A binder for the calponin-homology (CH) domain of zebrafish Daple faces a mixed chemical problem. The site combines nonpolar side chains on helices with charged groups and loops whose backbone is open to hydrogen bonding. A partner has to cover the greasy parts without stranding polar atoms away from water.

Target sequence: NFMDSPLVVWVKTFGPLGFSSEDKLSMFMDLVDGVFLHKIMTHIDPSPMNQRVNKQVNNDVNLRIQNLNTVIRHIKNYYQEHLQQLIVMNLPNVLAIAKDPLSGKSMEEMKRMLLLILGCA

The starting design is a helical minibinder of 71 residues: GRERRRRARSRRALRQLATLRDDFRQLRSEYREAMQTSPEDADAIKAEYKKRFQVLLDHFDRIDAEFKAAS

Predicted starting complex, target first:
């Protein structure tokens, strides 16, 4: 189960995740909606050029895609501007996450997303 | 007690993730240098990067398994 991962321990160092520490689904959906990932990237890089995300996703696949793309653009910009690395290889598959978030493929892509963000921290 | 063991497990996981983060950064730095030095070998460099990236993902899976076993 992804929510039993040590990456969740790391993610929670940036603030409370989901509605309740006992509701693993709400915690995971907070990640796939992109809102919490945006919060992490804003904490790492509080640049005023960051775009806003849609905080009220409500299982809308298109809003989820928009948010995740915003996070990916921020990650790419951070690698280029702050780490002086142009890395676009192995970008997480946003569609896999957004369209079927509870699938094994989505959880694998979320793992890759979090590991990429870990590299920014 | 139980809370002390939970905190120790979390601290160890965070240290292991920090090491993994440094390894990802090193791999990306090596990739960048290789692409700048020998751009004509780009396909081979990308293939090596993907292979080594998978090794780091496998390392994470071991960290993950250890963390879950200690729960």
């Amino acid at each position: 189960n992804f929510m039993d991962s040590p990456l969740v321990v790391w993610v929670k160092t940036f603030g409370p995740l989901g509605f309740s520490s006992e509701d693993k689904l709400s915690m995971f959906m907070d990640l796939v909606d992109g809102v919490f990932l945006h919060k992490i990237m804003t904490h790492i890089d509080p640049s005023p050029m960051n775009q806003r995300v849609n905080k009220q996703v409500n299982n809308d696949v298109n809003l989820r895609i928009q948010n995740l793309n915003t996070v990916i653009r921020h990650i790419k910009n951070y690698y280029q501007e702050h780490l002086q690395q142009l890395i676009v290889m192995n970008l997480p598959n946003v569609l896999a996450i957004a369209k079927d978030p509870l699938s094994g493929k989505s959880m694998e892509e979320m793992k890759r997303m979090l590991l990429l963000i870990l590299g920014c921290a | 007690g139980r809370e002390r063991r939970r905190r120790a497990r979390s601290r160890r996981a965070l240290r292991q993730l920090a090491t993994l983060r440094d390894d990802f950064r090193q791999l990306r730095s090596e990739y960048r240098e290789a692409m700048q030095t020998s751009p004509e070998d780009a396909d081979a460099i990308k293939a090596e990067y993907k292979k080594r990236f998978q090794v780091l993902l496998d390392h994470f899976d071991r960290i993950d398994a250890e963390f879950k076993a200690a729960s």

All structures here are computed, and each outcome reflects a prediction about the interface, not a measured affinity. Every mutant carries one binder replacement and is compared with the running best from which it is made. A replacement is carried forward only where stated.

## Mutant 1: position 60

F to M at position 60 is predicted to be neutral. On the binder's second helix, F60 lies against the target's P6, L7, K111 and L115. Methionine keeps only L7 and L115, but binder A13 and I63 now reach P6, which may compensate.

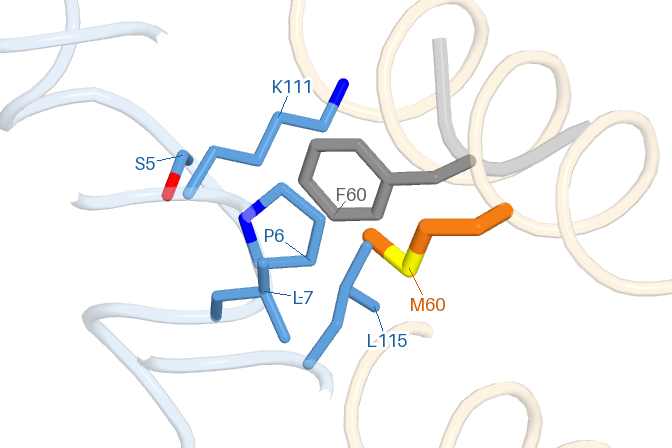
F to M at position 60, with the old side chain gray, the new one orange, and target residues including P6, L7, K111 and L115 blue. These views use one predicted model apiece and draw its polar contacts as dashes; the discussion ignores those that don't recur across predictions.

## Mutant 2: position 60

With F to Y at position 60, the design ranks better and becomes the running best. Tyrosine keeps the same partners while adding a hydroxyl. Binder R9 gains a salt bridge to target D4, and binder A13 and I63 meet target P6. Those gains also appear with methionine, so they do not explain the advantage.

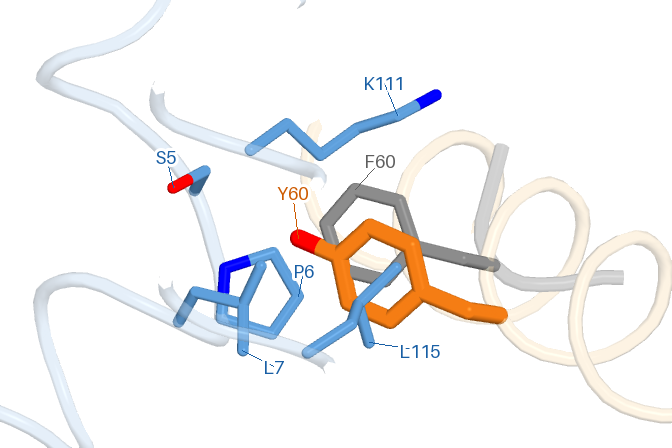
F to Y at position 60, beside target P6, L7, K111 and L115.

## Mutant 3: position 17

L to F at position 17 ranks far worse. This first-helix leucine touches target P6 and W10, and phenylalanine adds L7 and L118. However, binder A13 and Y60 lose target P6, and binder R9 loses its salt bridge. The larger ring may make its contacts by displacing its neighbours.

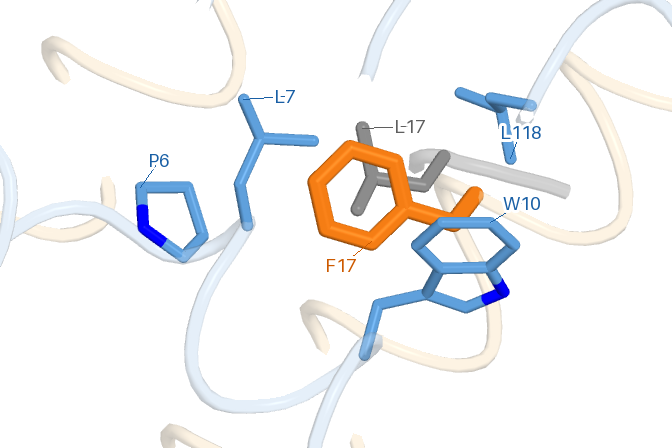
L to F at position 17, among target P6, L7, W10 and L118.

## Mutant 4: position 64

D to P at position 64 is predicted to be strongly deleterious. The aspartate rests against target P6, whereas the mutant cannot be placed reliably on the target. Proline lacks the backbone NH needed for helical hydrogen bonding, so it probably disrupts the second helix.

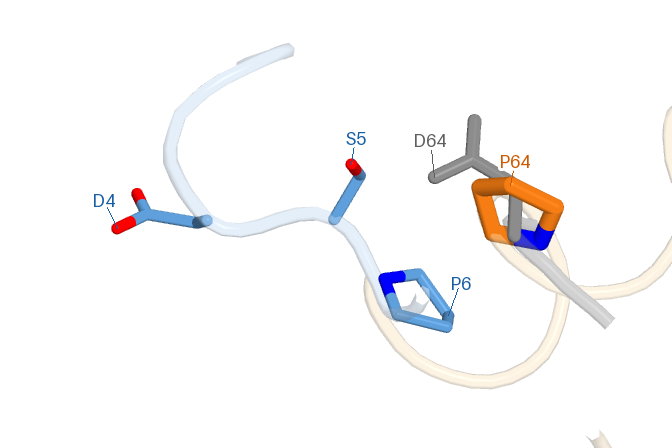
D to P at position 64, near target D4, S5 and P6.

## Mutant 5: position 10

S to D at position 10 leaves the ranking essentially unchanged. Serine, on the first helix, only grazes target V9, and aspartate sits more fully against it. A carboxylate presumably gains little from a nonpolar neighbour.

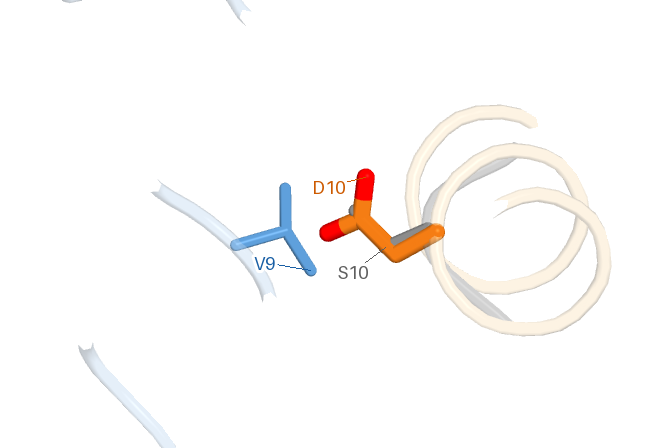
S to D at position 10, next to target V9.

## Mutant 6: position 13

After A to Y at position 13, the modelled interaction gets much weaker. The first-helix alanine fits against target P6, which tyrosine hardly reaches. Binder R9, L17 and Y49 also lose contacts with target D4, W10 and Q85, respectively, suggesting that the ring is too large and shifts the binder.

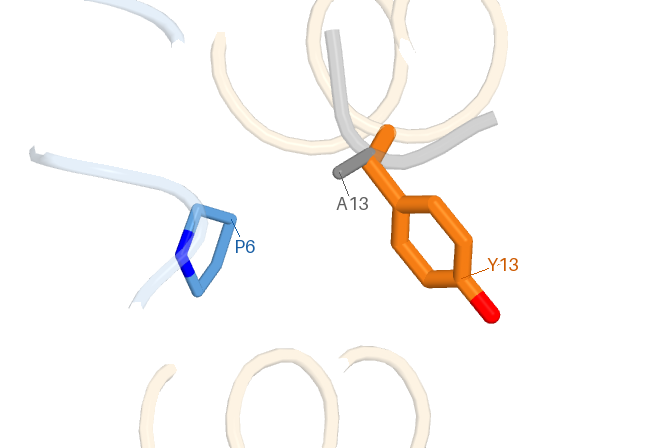
A to Y at position 13, with target P6.

## Mutant 7: position 60

Y to A at position 60 underperforms in silico. Of the tyrosine's target partners, P6, L7, K111 and L115, alanine retains only L115. A methyl group seems too short for a patch that methionine partly covers and either aromatic ring spans.

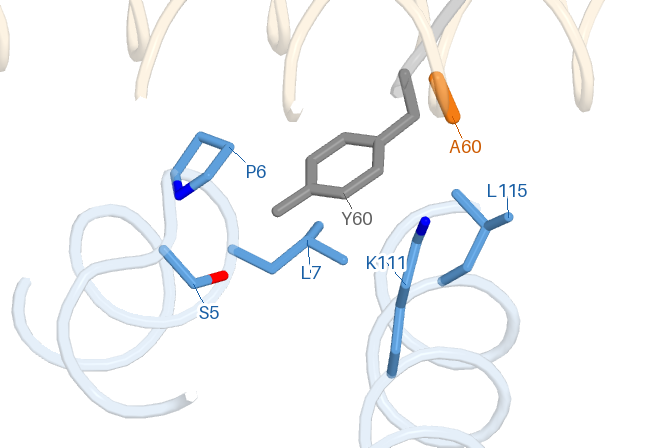
Y to A at position 60, with target P6, L7, K111 and L115.

## Mutant 8: position 67

F to V at position 67 ranks far worse. Near the end of the second helix, phenylalanine covers target D4, S5, P6 and V9, while valine touches only P6. Binder R9 and K68 also lose polar links to target D4. Valine's short reach and modest helix propensity could both contribute.

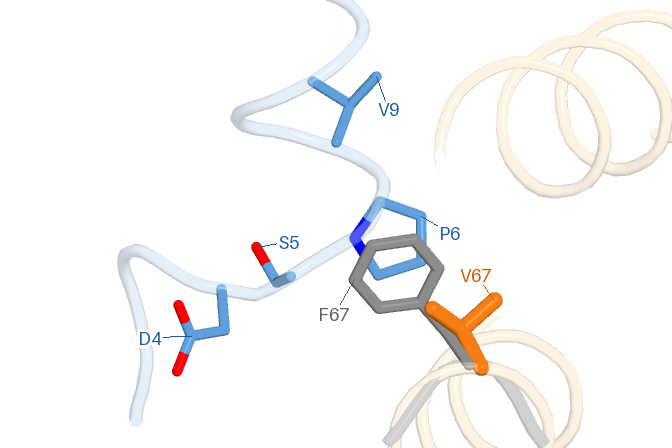
F to V at position 67, beside target D4, S5, P6 and V9.

## Mutant 9: position 28

R to N at position 28 is predicted to be beneficial, and joins Y60 in the running best. From the first helix, arginine touches target L83 and Q85 and hydrogen-bonds to Q85 and the G119 backbone. Asparagine keeps Q85, trading the others for contact with L86 and a hydrogen bond to the V88 backbone.

Its short amide may let this target loop settle closer. The changes extend further: binder L17 gains target L7 and L118, for example, while binder R9 gives up its salt bridge.

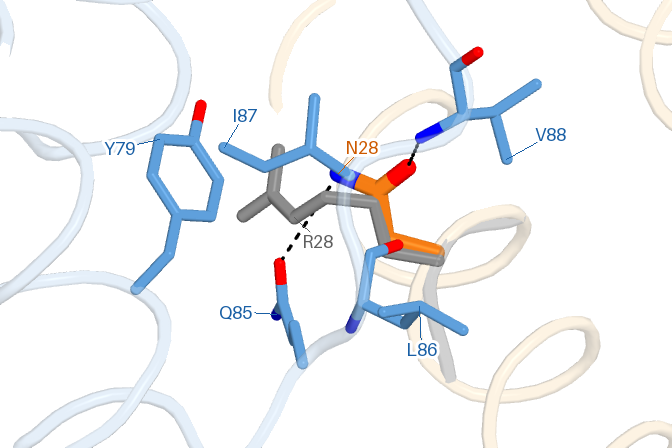
R to N at position 28, with the old binder laid onto the new pose, near target Y79, Q85, L86, I87 and V88.

## Mutant 10: position 68

K to R at position 68 makes no appreciable difference in silico. At this end of the second helix, both residues hydrogen-bond to the backbone of target N1 and touch D4. Arginine loses target S5, apparently at little cost.

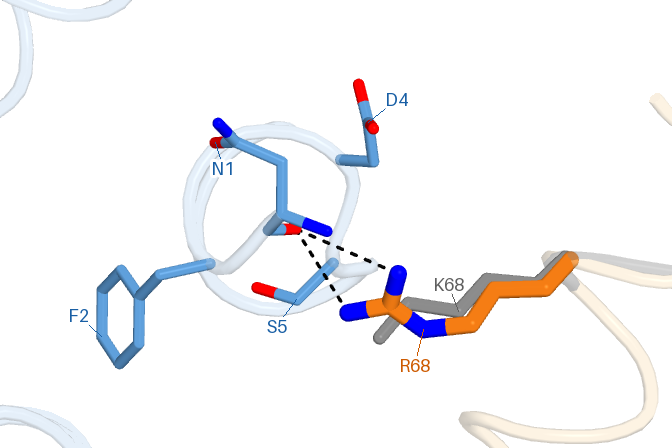
K to R at position 68, near target N1, F2, D4 and S5.

## Mutant 11: position 31

The replacement Y to R at position 31 weakens the modelled interaction. This first-helix tyrosine lies across target L86, I87 and V88, and arginine keeps only V88. Binder L27, R32 and M35 also lose loop contacts. A flexible, charged chain is probably a poor cover for this nonpolar stretch.

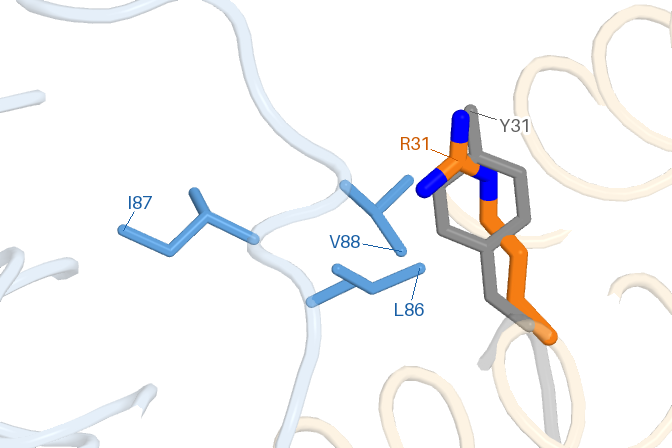
Y to R at position 31, against target L86, I87 and V88.

## Mutant 12: position 67

F to L at position 67 ranks level with the running best. Leucine drops target S5 and V9 and keeps P6, while binder Y60 gains a hydrogen bond to the target's L7 backbone. Valine also touches only P6, so direct contacts do not separate them. Leucine's greater helix propensity may matter, although the two are tested in different backgrounds.

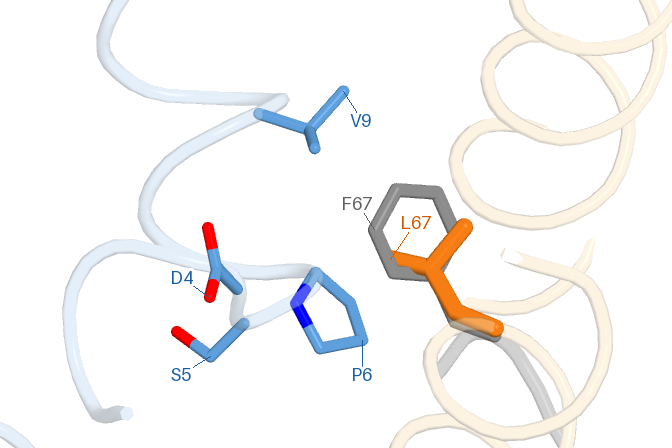
F to L at position 67, with target D4, S5, P6 and V9.

## Mutant 13: position 68

K to Q at position 68 is predicted to be neutral. Like arginine, glutamine preserves the hydrogen bond to the target's N1 backbone and the contact with D4, but not S5. A positive charge therefore looks dispensable here.

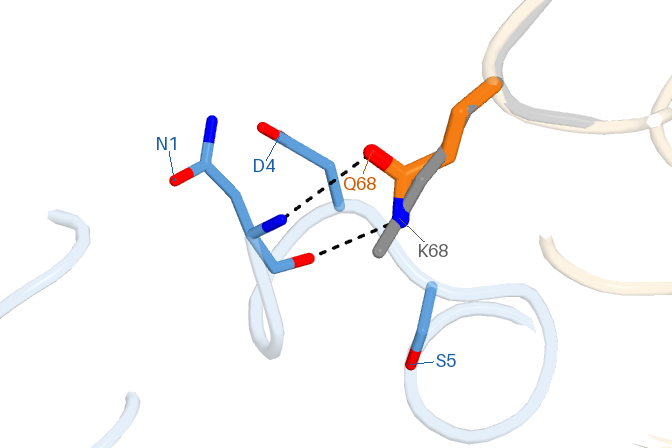
K to Q at position 68, beside target N1, D4 and S5.

## Mutant 14: position 31

With Y to E at position 31, the design ranks worse. Glutamate holds target V88 but loses L86 and I87, and binder Y49 and K50 lose their links to V88. Since either charge fares poorly, the missing ring is a likelier cause than the sign of the charge.

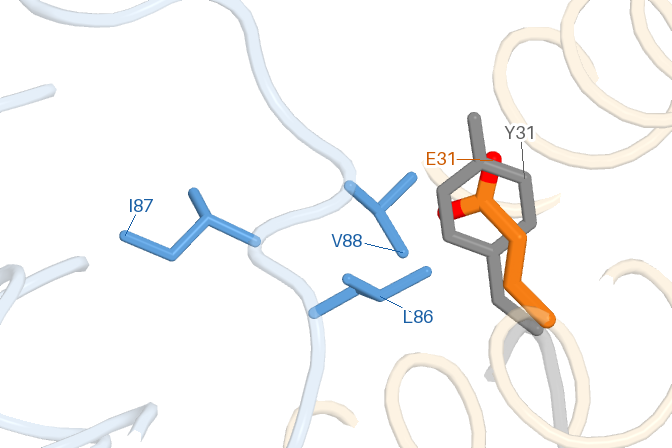
Y to E at position 31, alongside target L86, I87 and V88.

## Mutant 15: position 61

D to N at position 61 leaves the modelled interaction about as strong as before. A salt bridge from the second helix to target K111 becomes a hydrogen bond. A neutral polar partner appears sufficient, perhaps because water competes for the charged pair.

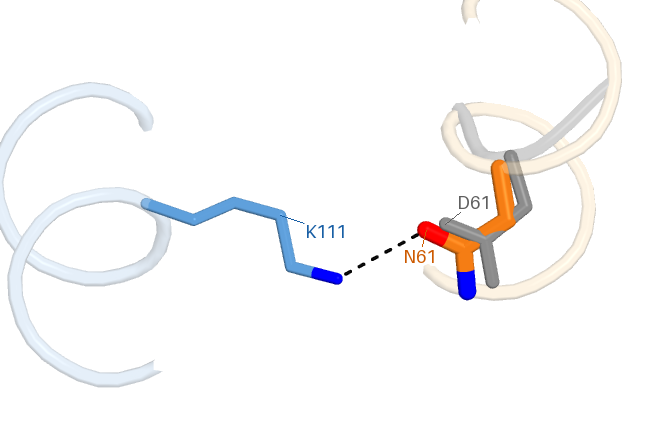
D to N at position 61, facing target K111.

## Mutant 16: position 67

F to M at position 67 ranks about the same. Methionine preserves the ring's contacts with target S5, P6 and V9. Binder Y60 gains hydrogen bonds to target S5 and the L7 backbone, while binder K50 loses its bond to target V88. Aromaticity seems unnecessary at position 67.

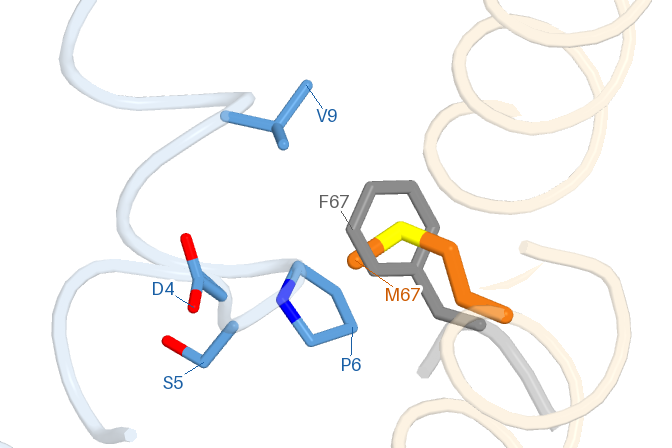
F to M at position 67, near target D4, S5, P6 and V9.

## Mutant 17: position 31

Y to V at position 31 is predicted to be deleterious. Valine reaches target L86 but neither I87 nor V88, and binder L27 and N28 lose packing against the same loop. Nonpolar character alone seems insufficient, as none of these substitutes matches tyrosine's breadth.

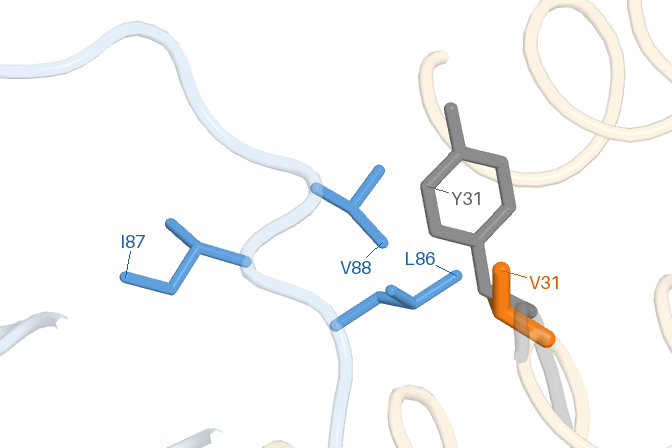
Y to V at position 31, with target L86, I87 and V88.

## Mutant 18: position 17

L to W at position 17 underperforms by a wide margin in silico. Tryptophan keeps target P6, L7 and L118 and adds a hydrogen bond to the P6 backbone. Farther away, binder K50 loses its hydrogen bonds to target V88 and N90. As with phenylalanine, extra bulk may unsettle the rest of the interface.

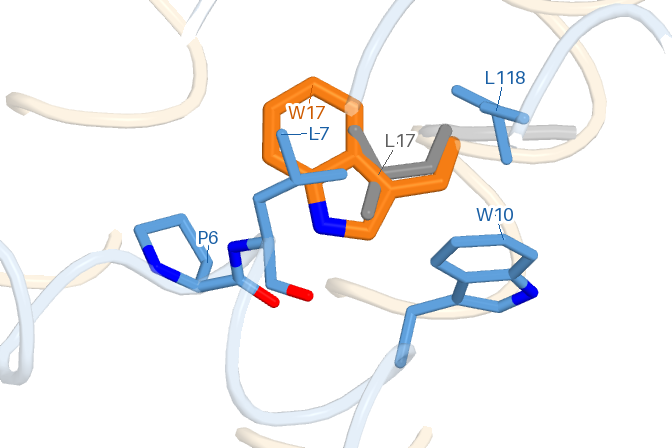
L to W at position 17, among target P6, L7, W10 and L118.

## Mutant 19: position 53

F to D at position 53 outperforms the running best in silico and is kept. On the second helix, both side chains lie against target V88 and M89, and binder F24 now also reaches M89. The smaller residue may permit closer packing, but the contacts do not explain why a charge suits this spot.

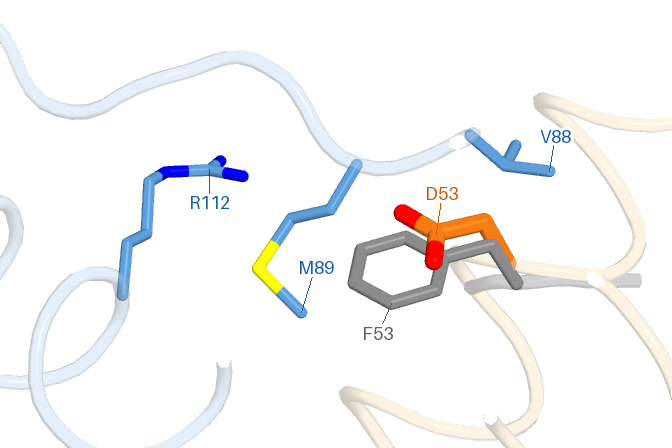
F to D at position 53, with target V88, M89 and R112.

## The resulting design

The overall best combines F to Y at position 60, R to N at position 28 and F to D at position 53. It ranks far better than the start, and its interface is predicted with confidence.

Final sequence: GRERRRRARSRRALRQLATLRDDFRQLNSEYREAMQTSPEDADAIKAEYKKRDQVLLDHYDRIDAEFKAAS

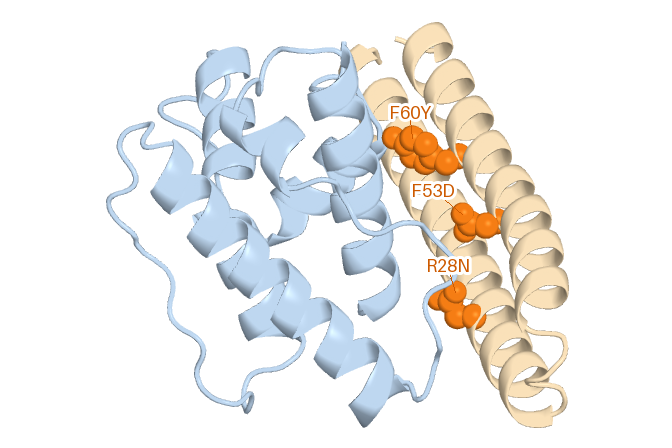
The whole final complex, with the target pale blue, the binder pale orange and the side chains that differ from the start as orange spheres.

## What this target wants

Around the target's P6, L7, L115 and L118, the predictions favor nonpolar packing of the right size. On the binder, that means leucine at 17, tyrosine at 60, a small alanine at 13, and phenylalanine, leucine or methionine at 67.

Along the target loop from Q84 to N90, they favor a broad tyrosine ring at binder position 31, a short hydrogen-bonding asparagine at 28, and aspartate over phenylalanine at 53. Binder R21, R25, R32 and K50 also hydrogen-bond to the target backbone, although no mutant tests their importance. Positions 10, 61 and 68 accept the polar alternatives tried.

The predictions argue against aromatic bulk at binder positions 13 and 17, removing the ring at 31, shortening 60 to alanine or 67 to valine, and placing proline within the helix at 64.